Engineer: A loop tyrosine stands out at this site, beside a nonpolar patch of strand residues. The target is EthD, an ethyl tert-butyl ether degradation protein from Hydrocarboniphaga effusa, and the binder is a nanobody. Both are numbered sequentially along their own chains.

Target: MTQASQFEIHMFMAVARVARGGRFPVGEHHPMLVLLRQHAGSDHDFDAAEIAVLRGGWTEIDFTKAGTLPPEAAEQTDEPFASCYAEALRDGSSLMVYDTIVEPKPAEKKAQSPEHPH

Starting binder: QVQLQESGGGLVQAGGSLRLSCAASGNILFINSMGWYRQAPGKEREFVASISSNGIIKYADSVKGRFTISRDNAKNTVYLQMNSLKPEDTAVYYCAVKEPDPSLGFGETLYWGQGTQVTVSS

This is the structural model for those sequences.
Amino acid sequence: MTQASQFEIHMFMAVARVARGGRFPVGEHHPMLVLLRQHAGSDHDFDAAEIAVLRGGWTEIDFTKAGTLPPEAAEQTDEPFASCYAEALRDGSSLMVYDTIVEPKPAEKKAQSPEHPH
Amino acid sequence: QVQLQESGGGLVQAGGSLRLSCAASGNILFINSMGWYRQAPGKEREFVASISSNGIIKYADSVKGRFTISRDNAKNTVYLQMNSLKPEDTAVYYCAVKEPDPSLGFGETLYWGQGTQVTVSS
Repeated sequence: MTQASQFEIHMFMAVARVARGGRFPVGEHHPMLVLLRQHAGSDHDFDAAEIAVLRGGWTEIDFTKAGTLPPEAAEQTDEPFASCYAEALRDGSSLMVYDTIVEPKPAEKKAQSPEHPH
Repeated sequence: QVQLQESGGGLVQAGGSLRLSCAASGNILFINSMGWYRQAPGKEREFVASISSNGIIKYADSVKGRFTISRDNAKNTVYLQMNSLKPEDTAVYYCAVKEPDPSLGFGETLYWGQGTQVTVSS
């Protein structure tokens, strides 16, 4: 059966660093879900996801996985997911942040060339 | 993959107490909730209690006021304190973890433990 909705929710899994203090101390790294309202059938909009995370007071964003939520996700009642899903539909995006603290990896080594020319 | 190990089950008289523990290990960055389900012989597995990643707690009506769920985030361990136990609480108790999965059903998948037997005698 064809769904008439023009929108769907894309879910991005990421780890990011607290840049603006509040719920968590600045500098902690936390896993999160970014829920974006996107036009049905569109590619994952990582640029919009990054903007949403930055606006939320986070930086150093490392996306690990993305997917399009099936229509059944709208039936999820567990919190905080249900509220975040509704917020994404209403406002265009939502962040669902996990309390888990992730130890950061040295970003310098990932970005640099090998020590020795090969 | 997530691995779950339950402990603390056993035989207890009605009115007694037990404390269940479940430790999660493996790839555990994205845990939406941890909780407990139970299955009595000849019945479907039913929800007992859960605690979400940000501390939101739910209980089945049949255990509310008697059971208490708690979590130690540093150890990724969930506990079920079961007080005022009744023969109706006799079941295999399963630890469960929900993780996000954007390609599945409700955007989540469940991982199950092996189960621990709780038997409440009259």

Analyst: Every structure, gain and loss here is a computational estimate, not a measurement. That tyrosine is target Y98, initially contacted by binder F30 and N32 in CDR1. The binder's CDR3 reaches the target's strands and the stretch from E72 to Q76.

Engineer: Does the binder variant S52I/P102G disrupt association?

Analyst: Yes, severely in the prediction, which finds no reliable pose. Binder S52 in CDR2 has no lasting contact, but P102 in CDR3 rests against target M11, K65 and G67. Glycine may cost both packing and loop stiffness, though the two mutations aren't separated.

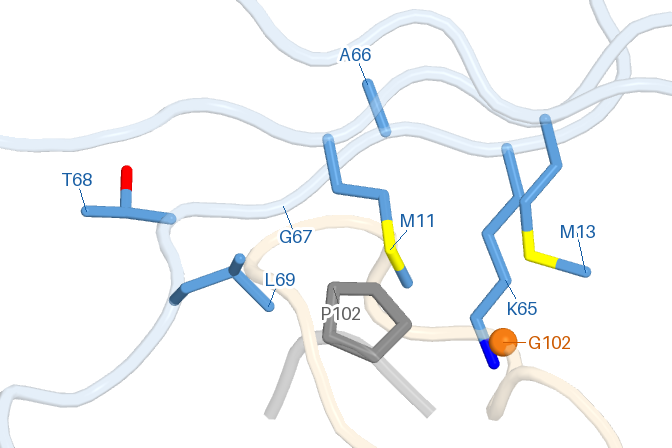
P102G near target M11, K65 and G67, with the variant overlaid on the earlier pose, the old side chain gray, the new orange and target residues blue. Only one of the repeated predictions is pictured each time, with dashes for its possible hydrogen bonds; a bond that most other predictions lack is treated as absent in the text.

Engineer: Does L29A/S53D/G107L make the binder stick better?

Analyst: Yes, predicted binding improves, making this the running best. In CDR2, S53 only grazes target Y98 and D99, whereas aspartate lies against both and hydrogen-bonds to T100 and the D99 and T100 backbone. Binder A29 settles against target P31, and L107 reaches target A73. The pose shifts and some CDR3 contacts go, so no mutation takes sole credit.

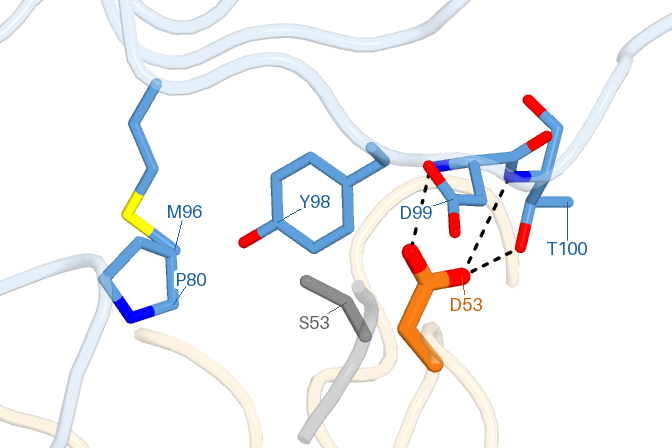
S53D beside target Y98, D99 and T100.

Engineer: Quick check on A29Y/F30V/K98H: gain, loss or wash?

Analyst: A predicted loss, with a shifted pose. Binder F30 spans target M13, A14, P31, L33 and Y98, while valine keeps only P31 and Y98, perhaps underfilling the patch. Binder position 29 trades target P31 for T64, and position 98 makes no stable contact either way.

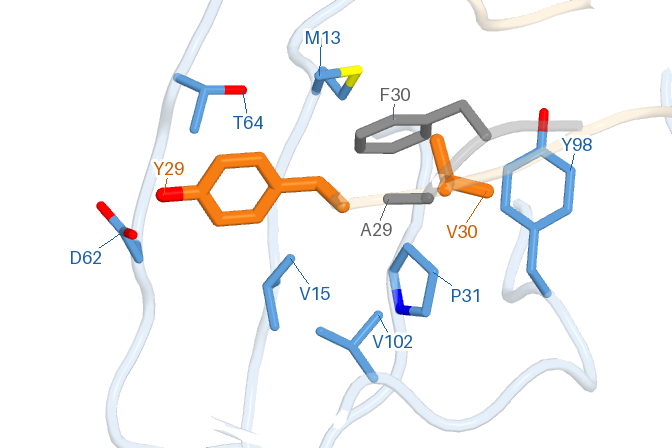
F30V and A29Y near target M13, P31, T64 and Y98.

Engineer: Does S52R disrupt association?

Analyst: Yes, the modelled association weakens. Neither side chain holds a target contact. Binder F30 gains a backbone hydrogen bond to target Y98, but D53 loses its Y98 packing and its bond to the D99 backbone. The bulky arginine may unsettle its neighbour.

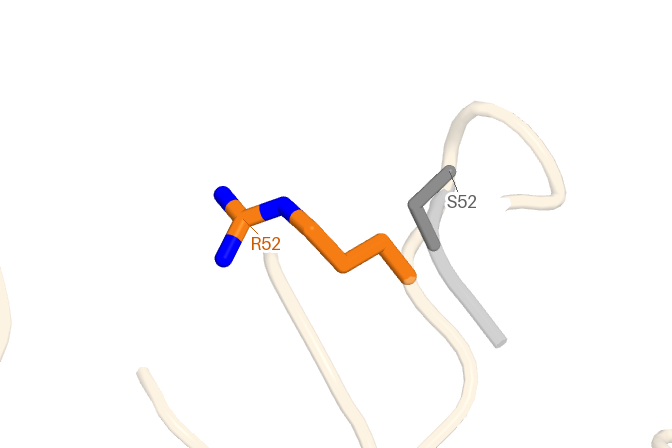
S52R, with no target residue close enough to draw.

Engineer: Does F30W/G105W improve binding?

Analyst: No, predicted binding is far worse, without a trustworthy pose. Tryptophan could be too large for the patch that binder F30 occupies. It could also crowd CDR3, where G105 only brushes target T68, L69 and P70.

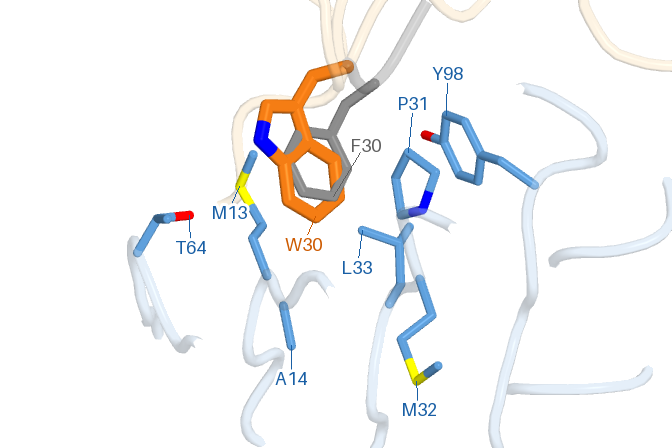
F30W among target M13, P31, L33 and Y98.

Engineer: And F30E: gain, loss or wash?

Analyst: A large computed loss, and no convincing pose remains. Glutamate replaces the ring that lies against target M13, P31 and L33, and this greasy surface probably cannot compensate for burying a charge.

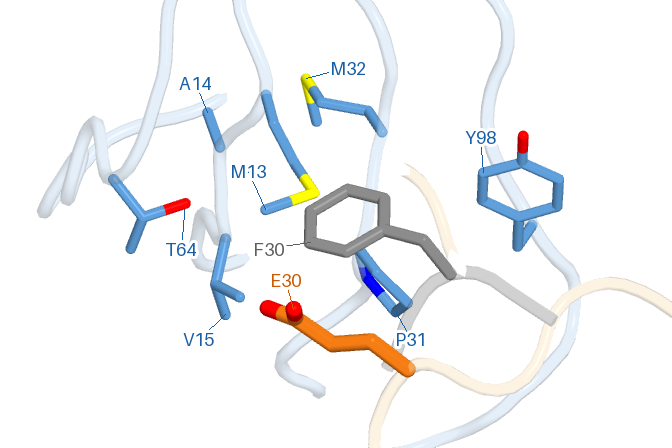
F30E near target M13, P31 and Y98.

Engineer: Does D53S disrupt association?

Analyst: Yes, association is predicted to weaken. Serine still touches target Y98 but loses the hydrogen bonds to D99 and T100. This reversal isolates the aspartate's contribution, suggesting that those bonds outweigh any repulsion from the negative D99.

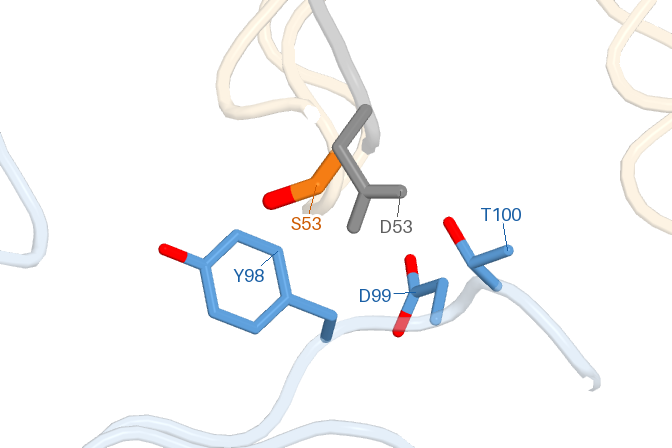
D53S beside target Y98, D99 and T100.

Engineer: Would F30L make it stick better?

Analyst: No, modelled binding falls sharply, and the pose becomes unreliable. Leucine is nonpolar too, so greasiness alone seems insufficient. Phenylalanine's flat ring may fit best between target M13, P31 and Y98, although the contacts don't explain why the earlier valine variant keeps a pose.

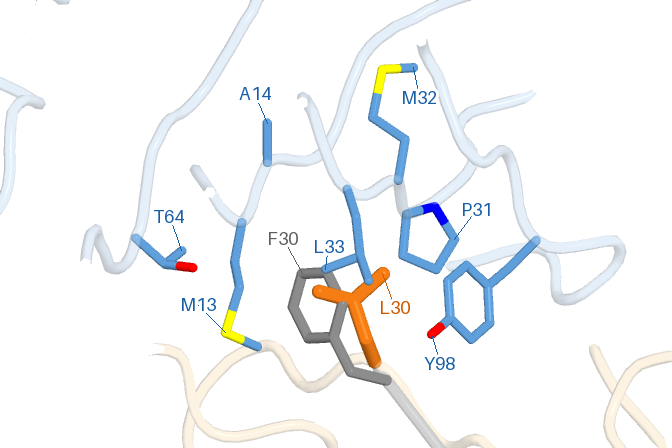
F30L among target M13, P31, L33 and Y98.

Engineer: Gain, loss or wash for N32I/D53A/G105M?

Analyst: A heavy predicted loss, with no dependable pose. Isoleucine cannot make binder N32's side-chain hydrogen bond to target Y98, alanine removes the D53 carboxylate, and methionine adds bulk near target P70. Losing D53 plausibly contributes, but the effects are mixed together.

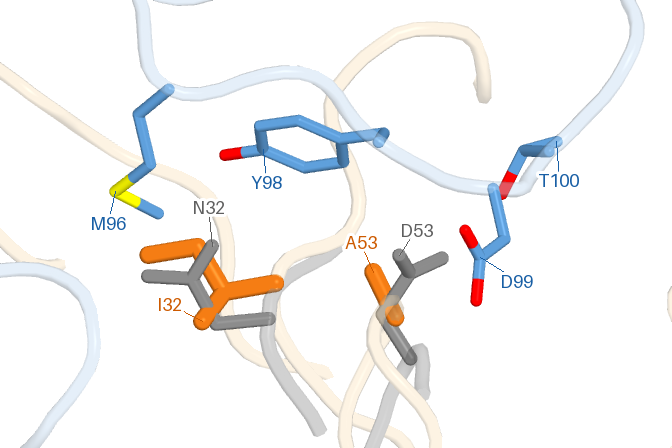
D53A and N32I near target Y98, D99 and T100.

Engineer: Does F30Y/I31K/L107H disrupt association?

Analyst: Yes, badly, and the prediction offers no credible pose. The mutations add a hydroxyl to the binder's F30 ring, a charge where I31 skims target Y98, and a polar ring where L107 meets target A73. Added polarity may be unwelcome at any of them.

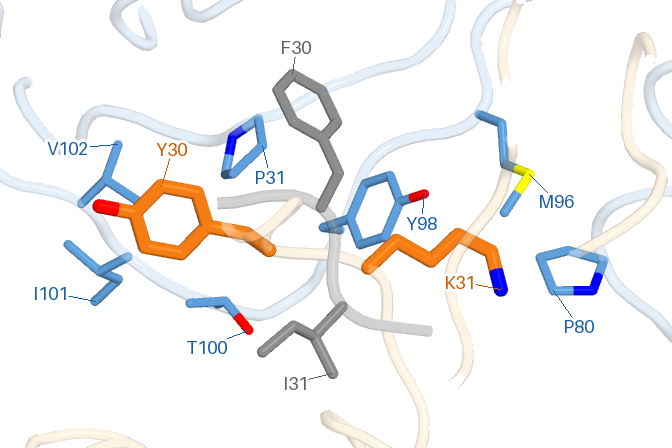
F30Y and I31K near target P31, Y98 and V102, with the variant overlaid on the earlier pose.

Engineer: Does N32L help the binder stick?

Analyst: Yes, computed binding improves, and this becomes the running best. Leucine gives up asparagine's hydrogen bond to target Y98 but still lies against that residue. Binder F30 gains a backbone hydrogen bond to Y98, and P102 regains target G67. A nonpolar neighbour apparently suits the tyrosine.

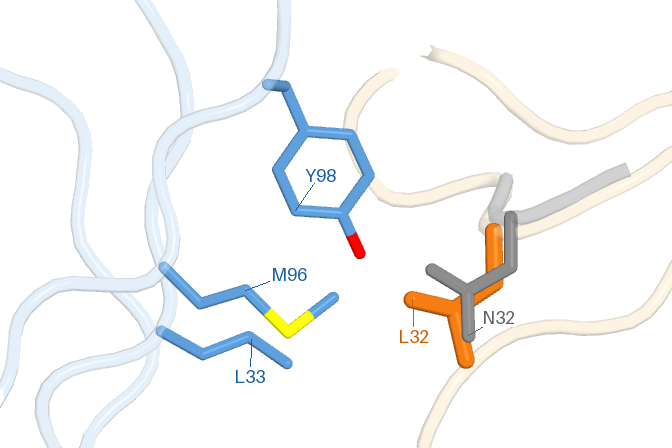
N32L near target L33, M96 and Y98.

Engineer: What about G105D: gain, loss or wash?

Analyst: A predicted loss. Binder G105 lightly touches target L69 and P70, while aspartate finds no lasting partner. The loop may need glycine's flexibility, but the contacts say little.

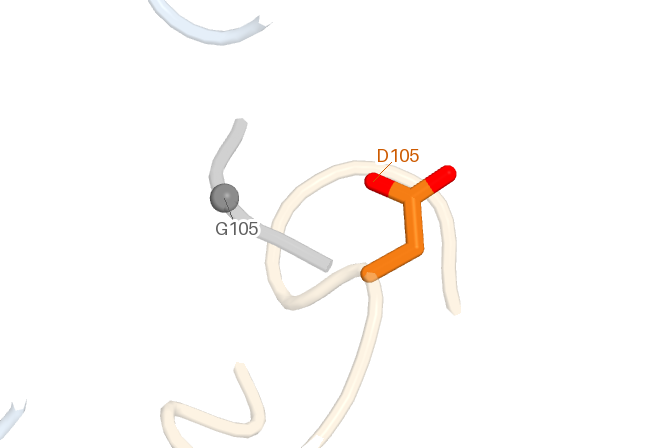
G105D, with the old binder overlaid on the new pose and no target residue close enough to draw.

Engineer: Does F30M/D53N/F106W disrupt association?

Analyst: Yes, the predicted damage is large, leaving no reliable pose. Methionine removes the binder's F30 ring, asparagine neutralizes D53, and tryptophan enlarges F106, which by now rests on target Q76 and F81. Any of these could be responsible.

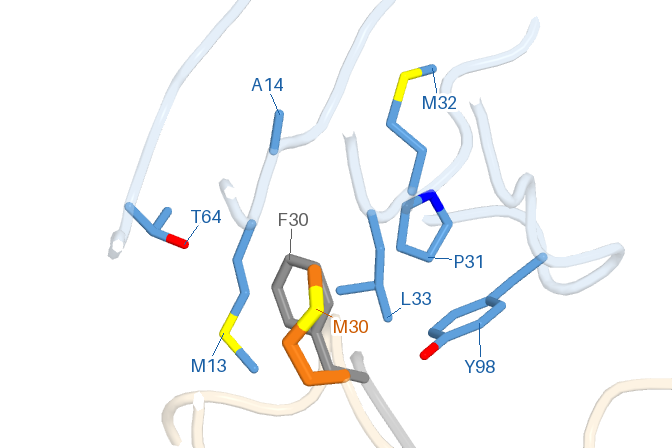
F30M among target M13, P31, L33 and Y98.

Engineer: Is binding any better with I31S/L32Q/F106L?

Analyst: No, it is predicted to be much worse. Binder positions 31 and 32 keep their contact with target Y98, though both turn polar. Position 106 loses target Q76 and F81 and merely grazes M11, and binder P102 loses G67. The lost aromatic packing is a suspect, but isn't isolated.

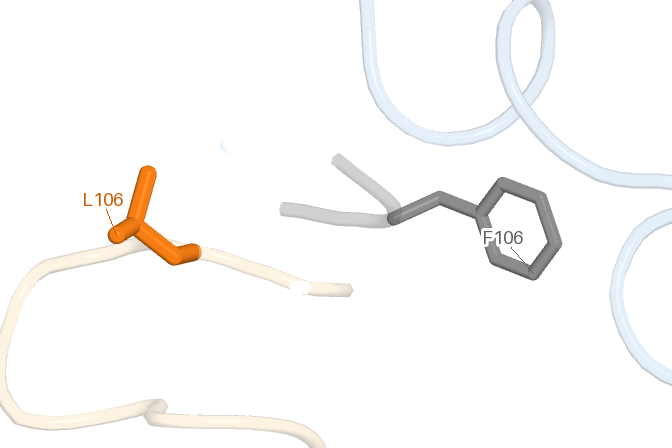
F106L, with the old binder overlaid on the new pose and no target residue close enough to draw.

Engineer: Is E108F a gain, loss or wash?

Analyst: A computed gain, and the new running best. Binder E108 in CDR3 has no stable contact at this stage, whereas phenylalanine nestles against target L33 and F81, probably covering more nonpolar surface. Binder K98 gains a salt bridge to target D78, P100 reaches M11 and L107 meets A73. Meanwhile binder L32 loses Y98, and P102 loses M11 and G67.

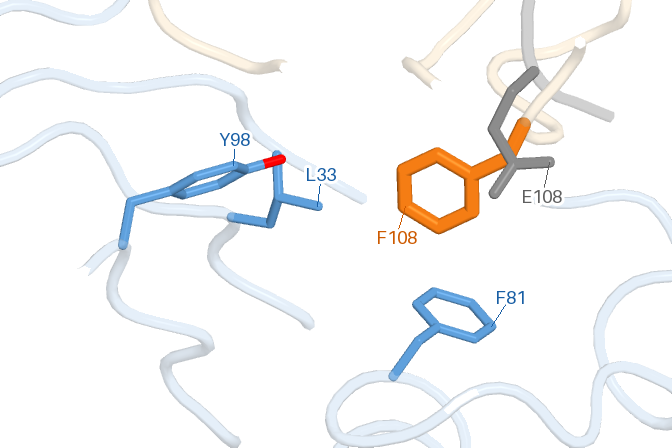
E108F near target L33, F81 and Y98.

Engineer: Does S33T/L104R disrupt association?

Analyst: No, predicted association strengthens, so both mutations carry forward. Binder position 33 has no lasting contact before or after, and position 104 still only brushes target P70. Elsewhere, binder framework N73 gains packing against target T100, K98 against D78, and F108 adds a backbone hydrogen bond to Q76. The benefit seems indirect, and the contacts don't show its source.

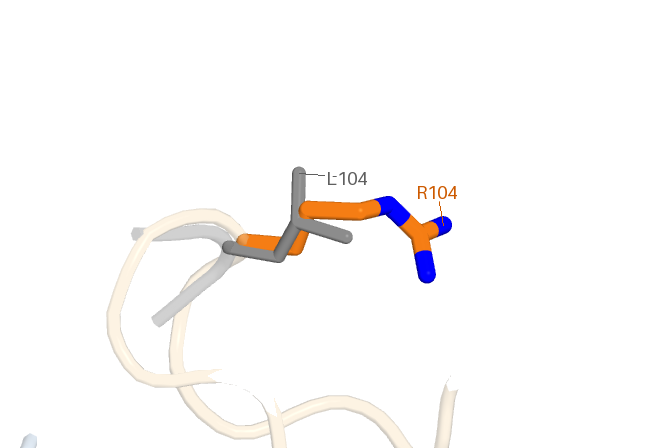
L104R, with no target residue close enough to draw.

Engineer: Which design is best overall?

Analyst: That last variant, which carries L29A/N32L/S33T/S53D/L104R/G107L/E108F. It is predicted to bind far better than the start, with a confidently modelled interface.

Final binder: QVQLQESGGGLVQAGGSLRLSCAASGNIAFILTMGWYRQAPGKEREFVASISDNGIIKYADSVKGRFTISRDNAKNTVYLQMNSLKPEDTAVYYCAVKEPDPSRGFLFTLYWGQGTQVTVSS

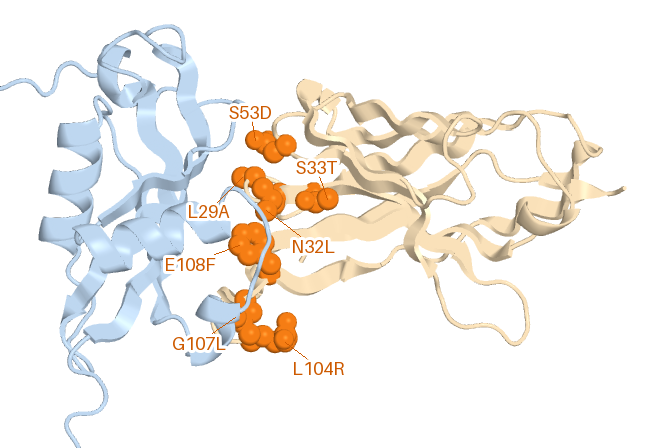
The whole final complex, with the target pale blue, the binder pale orange and side chains that differ from the start as orange spheres.

Engineer: What does this target want from a binder?

Analyst: The predictions favor phenylalanine at binder position 30, against target M13, A14, P31, L33 and Y98. Every variant replacing it fares worse, though only glutamate and leucine appear alone. They favor aspartate at 53 for hydrogen bonds to the target's D99 and T100, and leucine over asparagine at 32.

In CDR3, they favor phenylalanine at 108 against target L33 and F81, alongside binder K98 paired with target D78. Binder P100 and F106 end up covering target M11 and M13, and L107 lies along the stretch from P70 to Q76, although these nonpolar residues are never changed alone. The predictions argue against arginine at binder 52, aspartate at 105, and giving up either the ring at 30 or the carboxylate at 53.